# Changing a minibinder against a CdiI immunity protein

The target is a CdiI immunity protein domain-containing protein from Catenulispora sp.

Target sequence: MNDTLSKFIGLYLRYELADDYIGNDRTAKAFDDANDGALKAGFEHLLATRELTREAYLELTDVEFPTEDALYEYLQAAYSYMYEGSGTWPALPADI

Starting binder: SAEEILDEINRMIDFILDIFDEFQRIRRALRRRIRDNPDDPNREYLYEALKELSEDIKEEMRRLISRLDAFFKIFESIKRARQ

Modelled complex:
Amino acid sequence: MNDTLSKFIGLYLRYELADDYIGNDRTAKAFDDANDGALKAGFEHLLATRELTREAYLELTDVEFPTEDALYEYLQAAYSYMYEGSGTWPALPADI
Amino acid sequence: SAEEILDEINRMIDFILDIFDEFQRIRRALRRRIRDNPDDPNREYLYEALKELSEDIKEEMRRLISRLDAFFKIFESIKRARQ
Repeated sequence: MNDTLSKFIGLYLRYELADDYIGNDRTAKAFDDANDGALKAGFEHLLATRELTREAYLELTDVEFPTEDALYEYLQAAYSYMYEGSGTWPALPADI
Repeated sequence: SAEEILDEINRMIDFILDIFDEFQRIRRALRRRIRDNPDDPNREYLYEALKELSEDIKEEMRRLISRLDAFFKIFESIKRARQ
């Protein structure tokens, strides 16, 4: 997983910020402008390969998904919102 | 310069991520205590403490993210002016 995507996930998709700071298309554009499109490319690669496990995602974000499918549905929805102008920003799963 | 702003952005990201990692350790310890002690008579108060901690962290992190966003705007402005 590329470094730009790692930083974005750990920063904007982290438990404390994911629902409140929605990672809109402006933030994604700013990251890509600063990093030669590495965020968009990283997301596309991640969605295609599913190389990031639920456990690794939990370590980066403090967010626990019930299944791998739930994690990748969340990431797909985030990508669609940020890059395809589609749908709504996904909500985090319920906490304790 | 654009290079100097980008270096500052990267330093701010690393600083913010370090702060998140420390808060994450604290939150995980509290969550584990709640989970491992289901009959604790203070369980409800621990849940409220966990929620309050998360809100306090969120508020502090909003400030840091706002500063980071300001540097991204400066970077975009410099980049646009060179076109």

Every structure and outcome here is predicted, and none comes from a measurement.

## Round 1

Q: How does L6F+N10T+D21N+Y47F affect recognition of the target?

A: Predicted recognition suffers. Neutral Asn21 gives up the binder's salt bridge to target Arg14, and binder Ile65 leaves target Tyr12. These losses may outweigh binder Phe47's new contact with target Ile96.

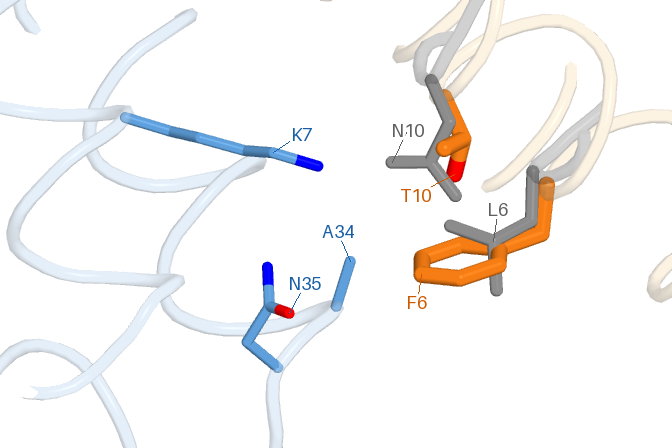
L6F and N10T, with old side chains gray, new ones orange, and target Lys7, Ala34 and Asn35 blue. Only one of the repeated predictions is pictured each time, with dashes for its possible hydrogen bonds; the text counts only contacts that most of the models share.

## Round 2

Q: Which binds more strongly, L17I+R31Q+L50A+F75E or the starting design?

A: The starting design, by a wide predicted margin. The changes at binder positions 17, 31 and 75 remove contacts with target Gly10, Asp62 and Ala34, respectively. Any of them could contribute.

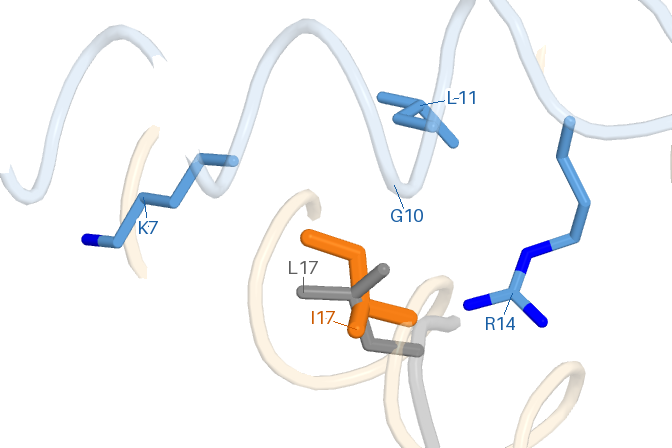
L17I beside target Lys7, Gly10, Leu11 and Arg14.

## Round 3

Q: Does S54F make a better or a worse binder?

A: A better one, as modelled. Binder Ser54 only grazes target Tyr15 and Glu16, and phenylalanine finds no consistent partner, so local contacts leave the gain unexplained. Elsewhere, binder Phe75 gains contact with target Asp33. S54F enters the working design.

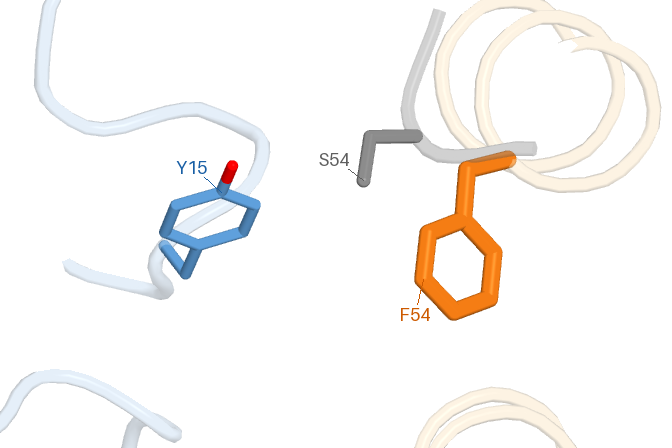
S54F near target Tyr15.

## Round 4

Q: Does F75V give the target a stronger partner?

A: No, a far weaker one is predicted. Binder Phe75 rests against target Asp33 and Ala34, whereas valine holds neither, probably because it is too short to reach.

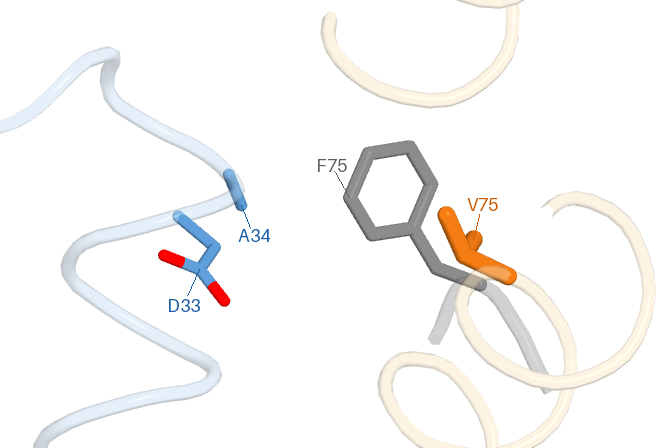
F75V with target Asp33 and Ala34.

## Round 5

Q: Is E76S predicted to strengthen or weaken binding?

A: Neither; it stays about the same. Binder Glu76 pairs with target Lys29 but sits near the negative target Asp33. Serine removes both attraction and repulsion, which may cancel. The change is set aside.

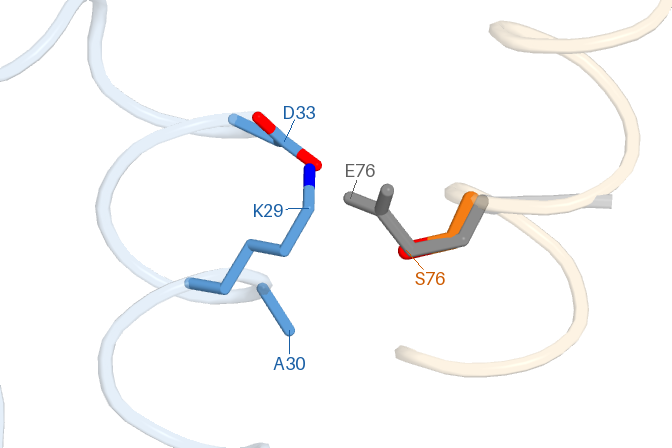
E76S facing target Lys29, Ala30 and Asp33.

## Round 6

Q: What does R27E+E59S+D69N+F72L do to recognition?

A: Predicted recognition improves, and all four changes join the working design. Binder Asn69 keeps the hydrogen bond to target Tyr12, and binder Leu72 still covers target Ala30 and Phe31. Yet binder Glu27 trades a salt bridge for likely repulsion from target Glu16 and Asp62, so the contacts do not explain the improvement.

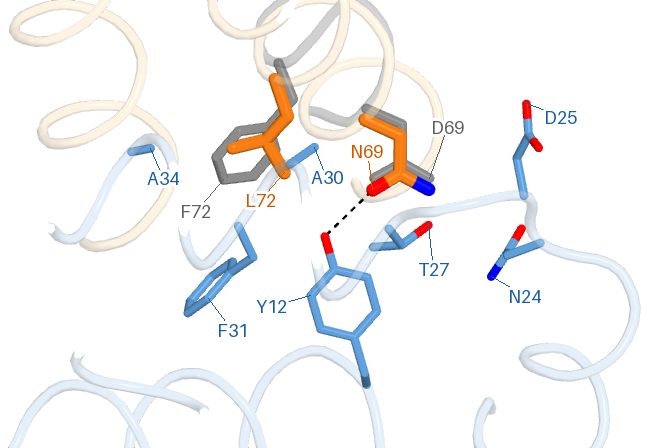
F72L and D69N among target residues including Tyr12, Ala30 and Phe31.

## Round 7

Q: Rank L6I+E27P+L72E+F75S against the working design: which binds more strongly?

A: The working design is predicted to be far stronger. Binder Glu72 loses target Phe31, and binder Ser75 loses target Asp33 and Ala34. Both replace nonpolar packing with polar groups, while proline may also distort the binder's first helix.

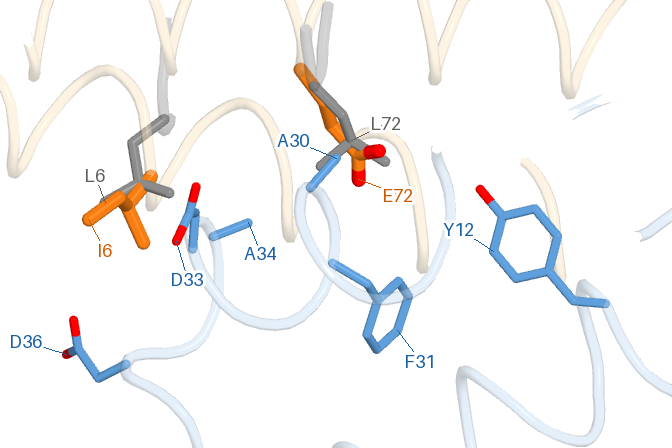
L72E and L6I near target Ala30, Phe31 and Ala34.

## Round 8

Q: Is the binder better or worse with D14E?

A: Much worse, in the prediction. Both acids form a salt bridge with target Lys7, so the contacts offer no explanation.

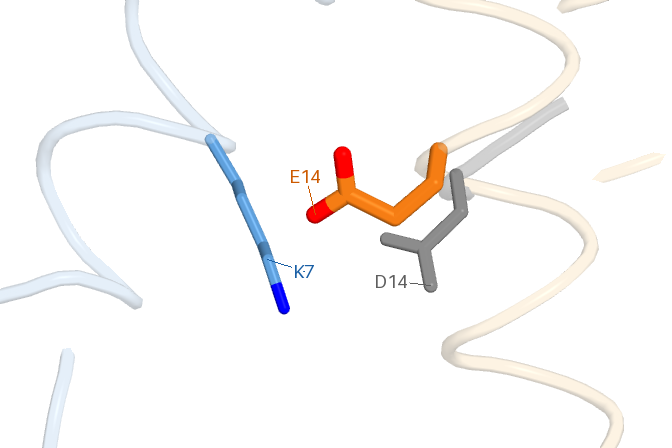
D14E beside target Lys7.

## Round 9

Q: Would F54L offer the target a stronger partner?

A: No, an equivalent one is expected. Binder Phe54 now lies against target Tyr15 and Glu16. Leucine loses both without evident cost, suggesting that this packing is dispensable. Phenylalanine stays.

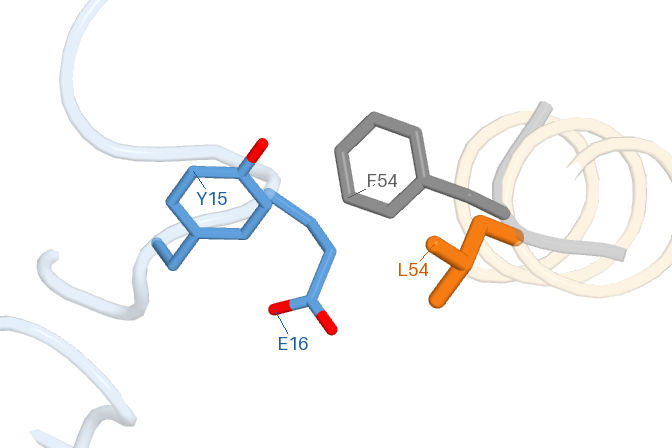
F54L with target Tyr15 and Glu16.

## Round 10

Q: Should we expect R62Q+I65M+K73E+E76S to strengthen or weaken binding?

A: It is predicted to strengthen it. Binder Gln62 and Met65 both reach target Ile22, while binder Lys58 takes over the salt bridge to target Asp20. Charge reversal lets binder Glu73 pair with target Arg26, and binder Ser76 offers target Asp33 a hydrogen bond in place of a like charge. All four changes are kept, though none can claim the credit alone.

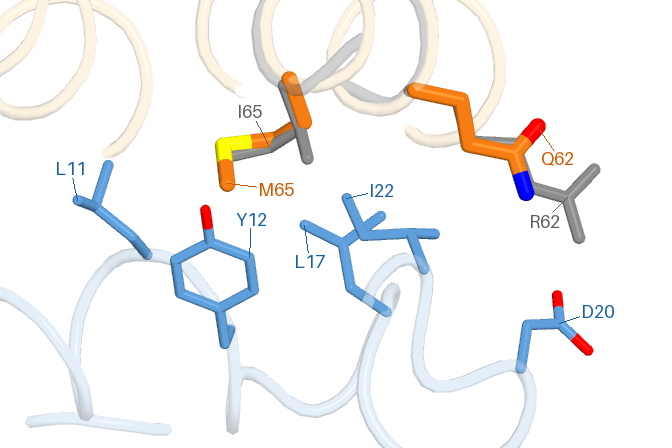
I65M and R62Q with target Leu11, Tyr12, Leu17, Asp20 and Ile22.

## Round 11

Q: How does recognition respond to M61Q?

A: It looks essentially the same in the model. Glutamine, similar in length to methionine, preserves the packing against target Glu16 and Leu17. The working design retains Met61.

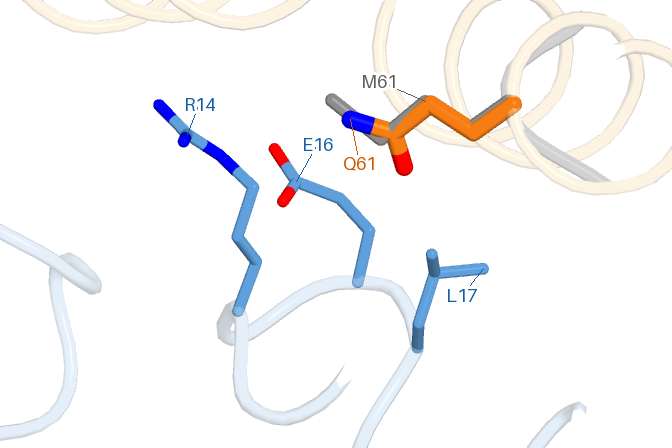
M61Q beside target Arg14, Glu16 and Leu17.

## Round 12

Q: Which holds the target more tightly, I57H+M61Q+E73A+R80A or the working design?

A: The working design, by a large computed margin. The alanines remove salt bridges to target Arg26 and Asp33, and binder Met65 and Asn69 lose target Ile22. Since M61Q alone is tolerated, suspicion falls on the other changes or their combination.

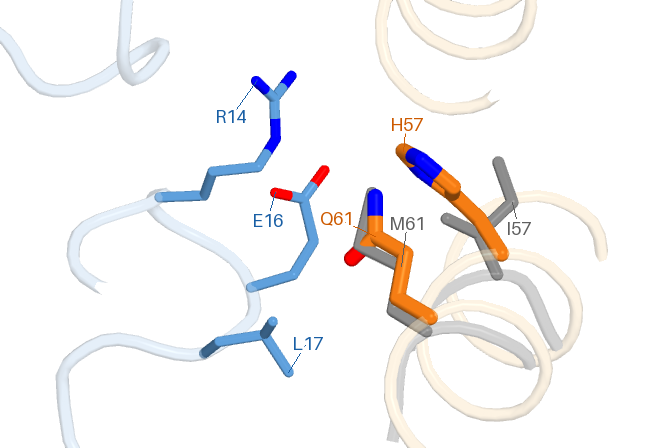
M61Q and I57H near target Arg14, Glu16 and Leu17.

## Round 13

Q: Does F20E+R31H+K58N+N69Q yield a better or a worse binder?

A: A far worse one is predicted, and it cannot be placed reliably on the target. Binder Phe20 normally nestles against target Leu11, Arg14 and Leu17, where burying an acid could be costly. Salt bridges to target Asp62 and Asp20 are also at risk.

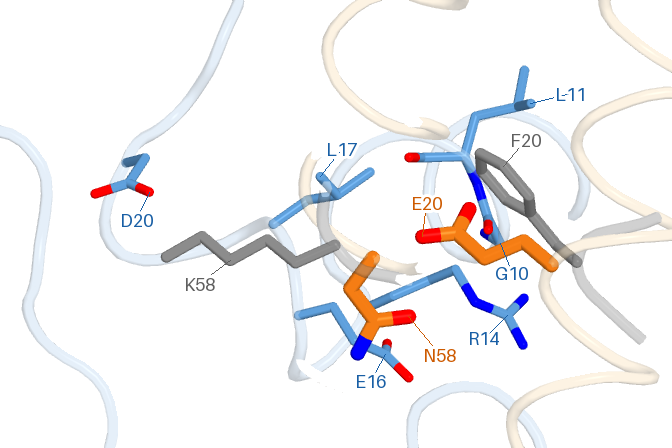
F20E and K58N, laid onto the earlier design's pose, near target Leu11, Arg14, Leu17 and Asp20.

## Round 14

Q: Does the target find a stronger partner in R31Y+K58P+Q62I+E73A?

A: No, a much weaker one by prediction, with no trustworthy bound arrangement. The changes remove the charges that pair with target Asp62, Asp20 and Arg26, and proline may disrupt the binder's second helix.

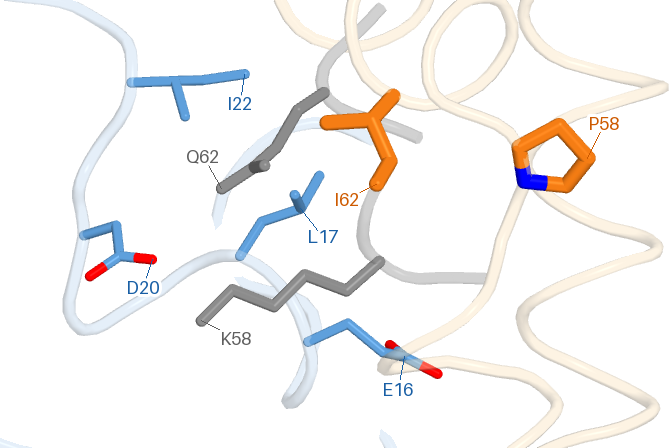
Q62I and K58P, overlaid on the earlier design's pose, with target Glu16, Leu17, Asp20 and Ile22.

## Round 15

Q: On the present working design, does D14E strengthen or weaken binding?

A: Neither; predicted binding stays about the same, and binder Asp14 remains. The salt bridge to target Lys7 again survives. The contrast with round 8 may reflect the altered surrounding sequence or variability in the prediction.

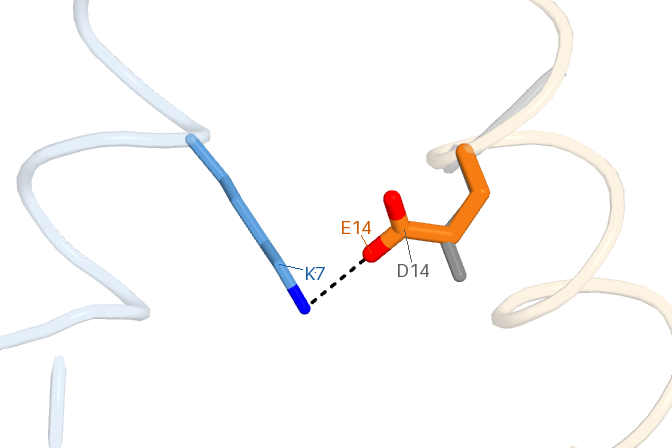
D14E facing target Lys7.

## Round 16

Q: What is the effect of R31K+F54Y+L72E+E73M on recognition?

A: Predicted recognition suffers greatly, and the binder's placement becomes uncertain. Binder Glu72 would bring charge against nonpolar target Ala30 and Phe31, while binder Met73 cannot form a salt bridge with target Arg26. Either is a plausible cause.

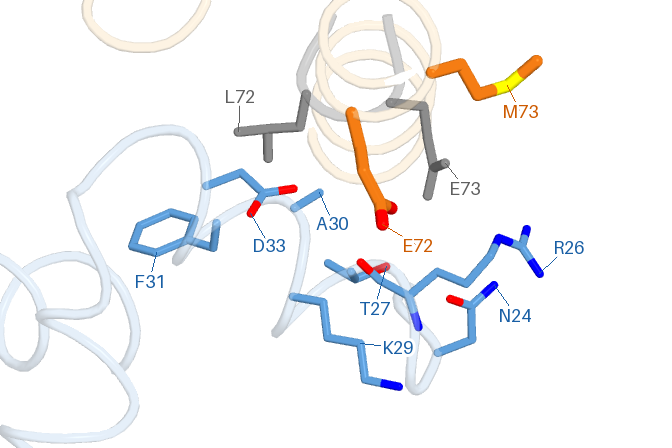
L72E and E73M, superimposed on the earlier design's pose, near target Arg26, Ala30 and Phe31.

## Round 17

Q: Between E27R+M65L+F75Q+K79Y and the working design, which binds more strongly?

A: The working design, according to the prediction. Binder Arg27 gains salt bridges to target Glu16 and Asp62, but binder Leu65 trades target Ile22 for target Leu17, and binder Gln75 loses target Asp33 and Ala34. Better charge pairing apparently fails to repay the lost packing.

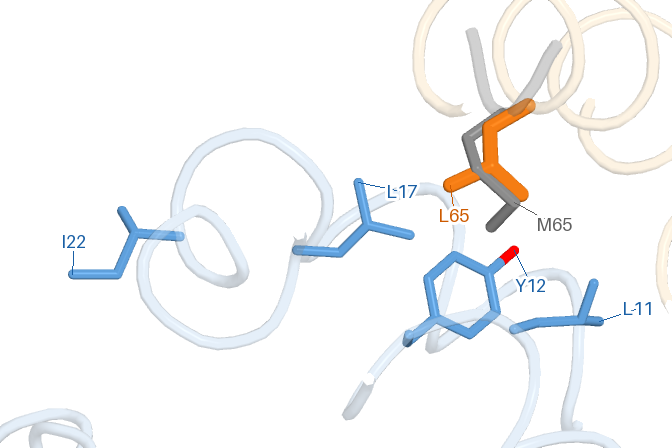
M65L among target Leu11, Tyr12, Leu17 and Ile22.

## Round 18

Q: Does R28H+M61Q+L72I+K79R leave the binder better or worse?

A: Far worse, as computed. Binder Ile72 keeps target Ala30 and Phe31, but binder His28 lacks arginine's salt bridges to target Glu59 and Asp62, although it hydrogen-bonds to the latter. Binder Arg31 also loses its bridge, so poorer pairing with this acidic patch may be responsible.

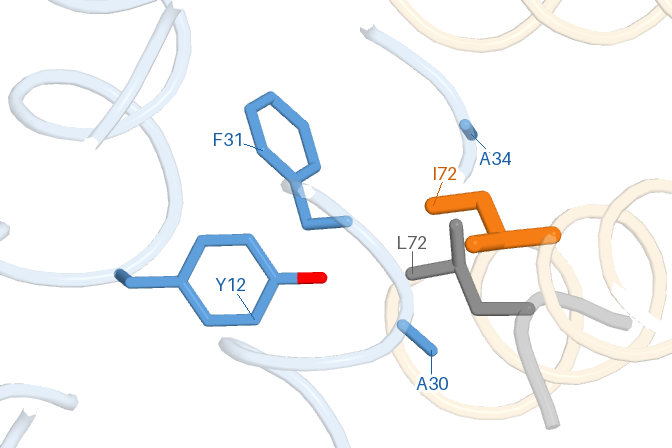
L72I beside target Tyr12, Ala30, Phe31 and Ala34.

## Round 19

Q: Does I26E make a stronger partner for the target?

A: No, an equivalent one is predicted. Neither side chain engages the target consistently, which probably explains the tolerance. Binder Ile26 stays.

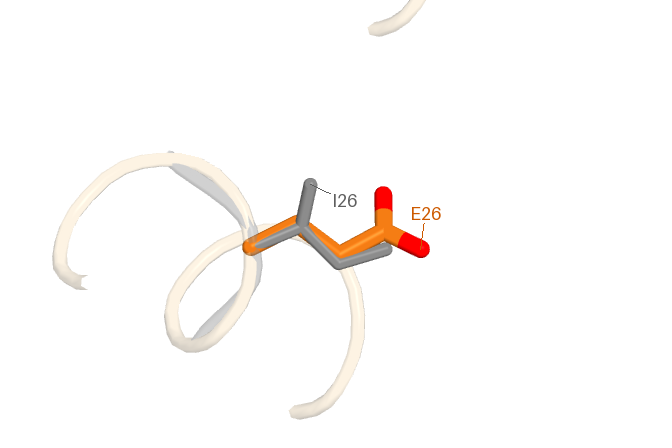
I26E, with no target residue close enough to draw.

## What the predictions favor

The best design is the one from round 10, carrying R27E+S54F+E59S+R62Q+I65M+D69N+F72L+K73E+E76S. It is predicted to bind far better than the start.

Final sequence: SAEEILDEINRMIDFILDIFDEFQRIERALRRRIRDNPDDPNREYLYEALKELFEDIKSEMQRLMSRLNAFLEIFSSIKRARQ

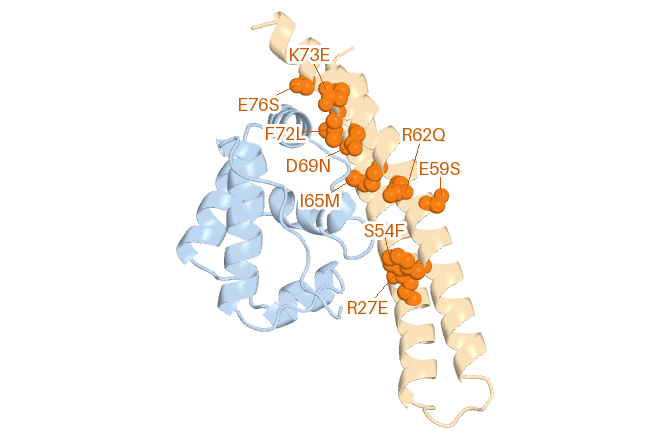
The final complex, with the target pale blue, the binder pale orange and side chains that differ from the start as orange spheres.

The predictions favor a nonpolar center, with binder Ile13, Ile16, Leu17, Phe20 and Met65 surrounding target Leu11, and binder Leu72 covering target Ala30 and Phe31. Single changes support a large ring at binder position 75, against target Asp33 and Ala34, and a bulky nonpolar residue at binder position 54, where phenylalanine and leucine perform alike.

Around that center, they favor complementary polar groups. Binder Arg28 and Arg31 meet the acidic patch of target Glu59 and Asp62, while binder Lys58, Lys79 and Arg80 pair with target Asp20, Asp36 and Asp33, respectively. Acids at binder positions 14 and 73 face target Lys7 and Arg26. Neutral binder Gln62, Asn69 and Ser76 engage target Ile22, Tyr12 and Asp33, though their support comes from combined changes.

The clearest thing to avoid is shrinking binder Phe75. On the less direct evidence of grouped changes, the predictions also disfavor acids at binder positions 20 and 72, proline within either helix, and stripping away several salt bridges at once.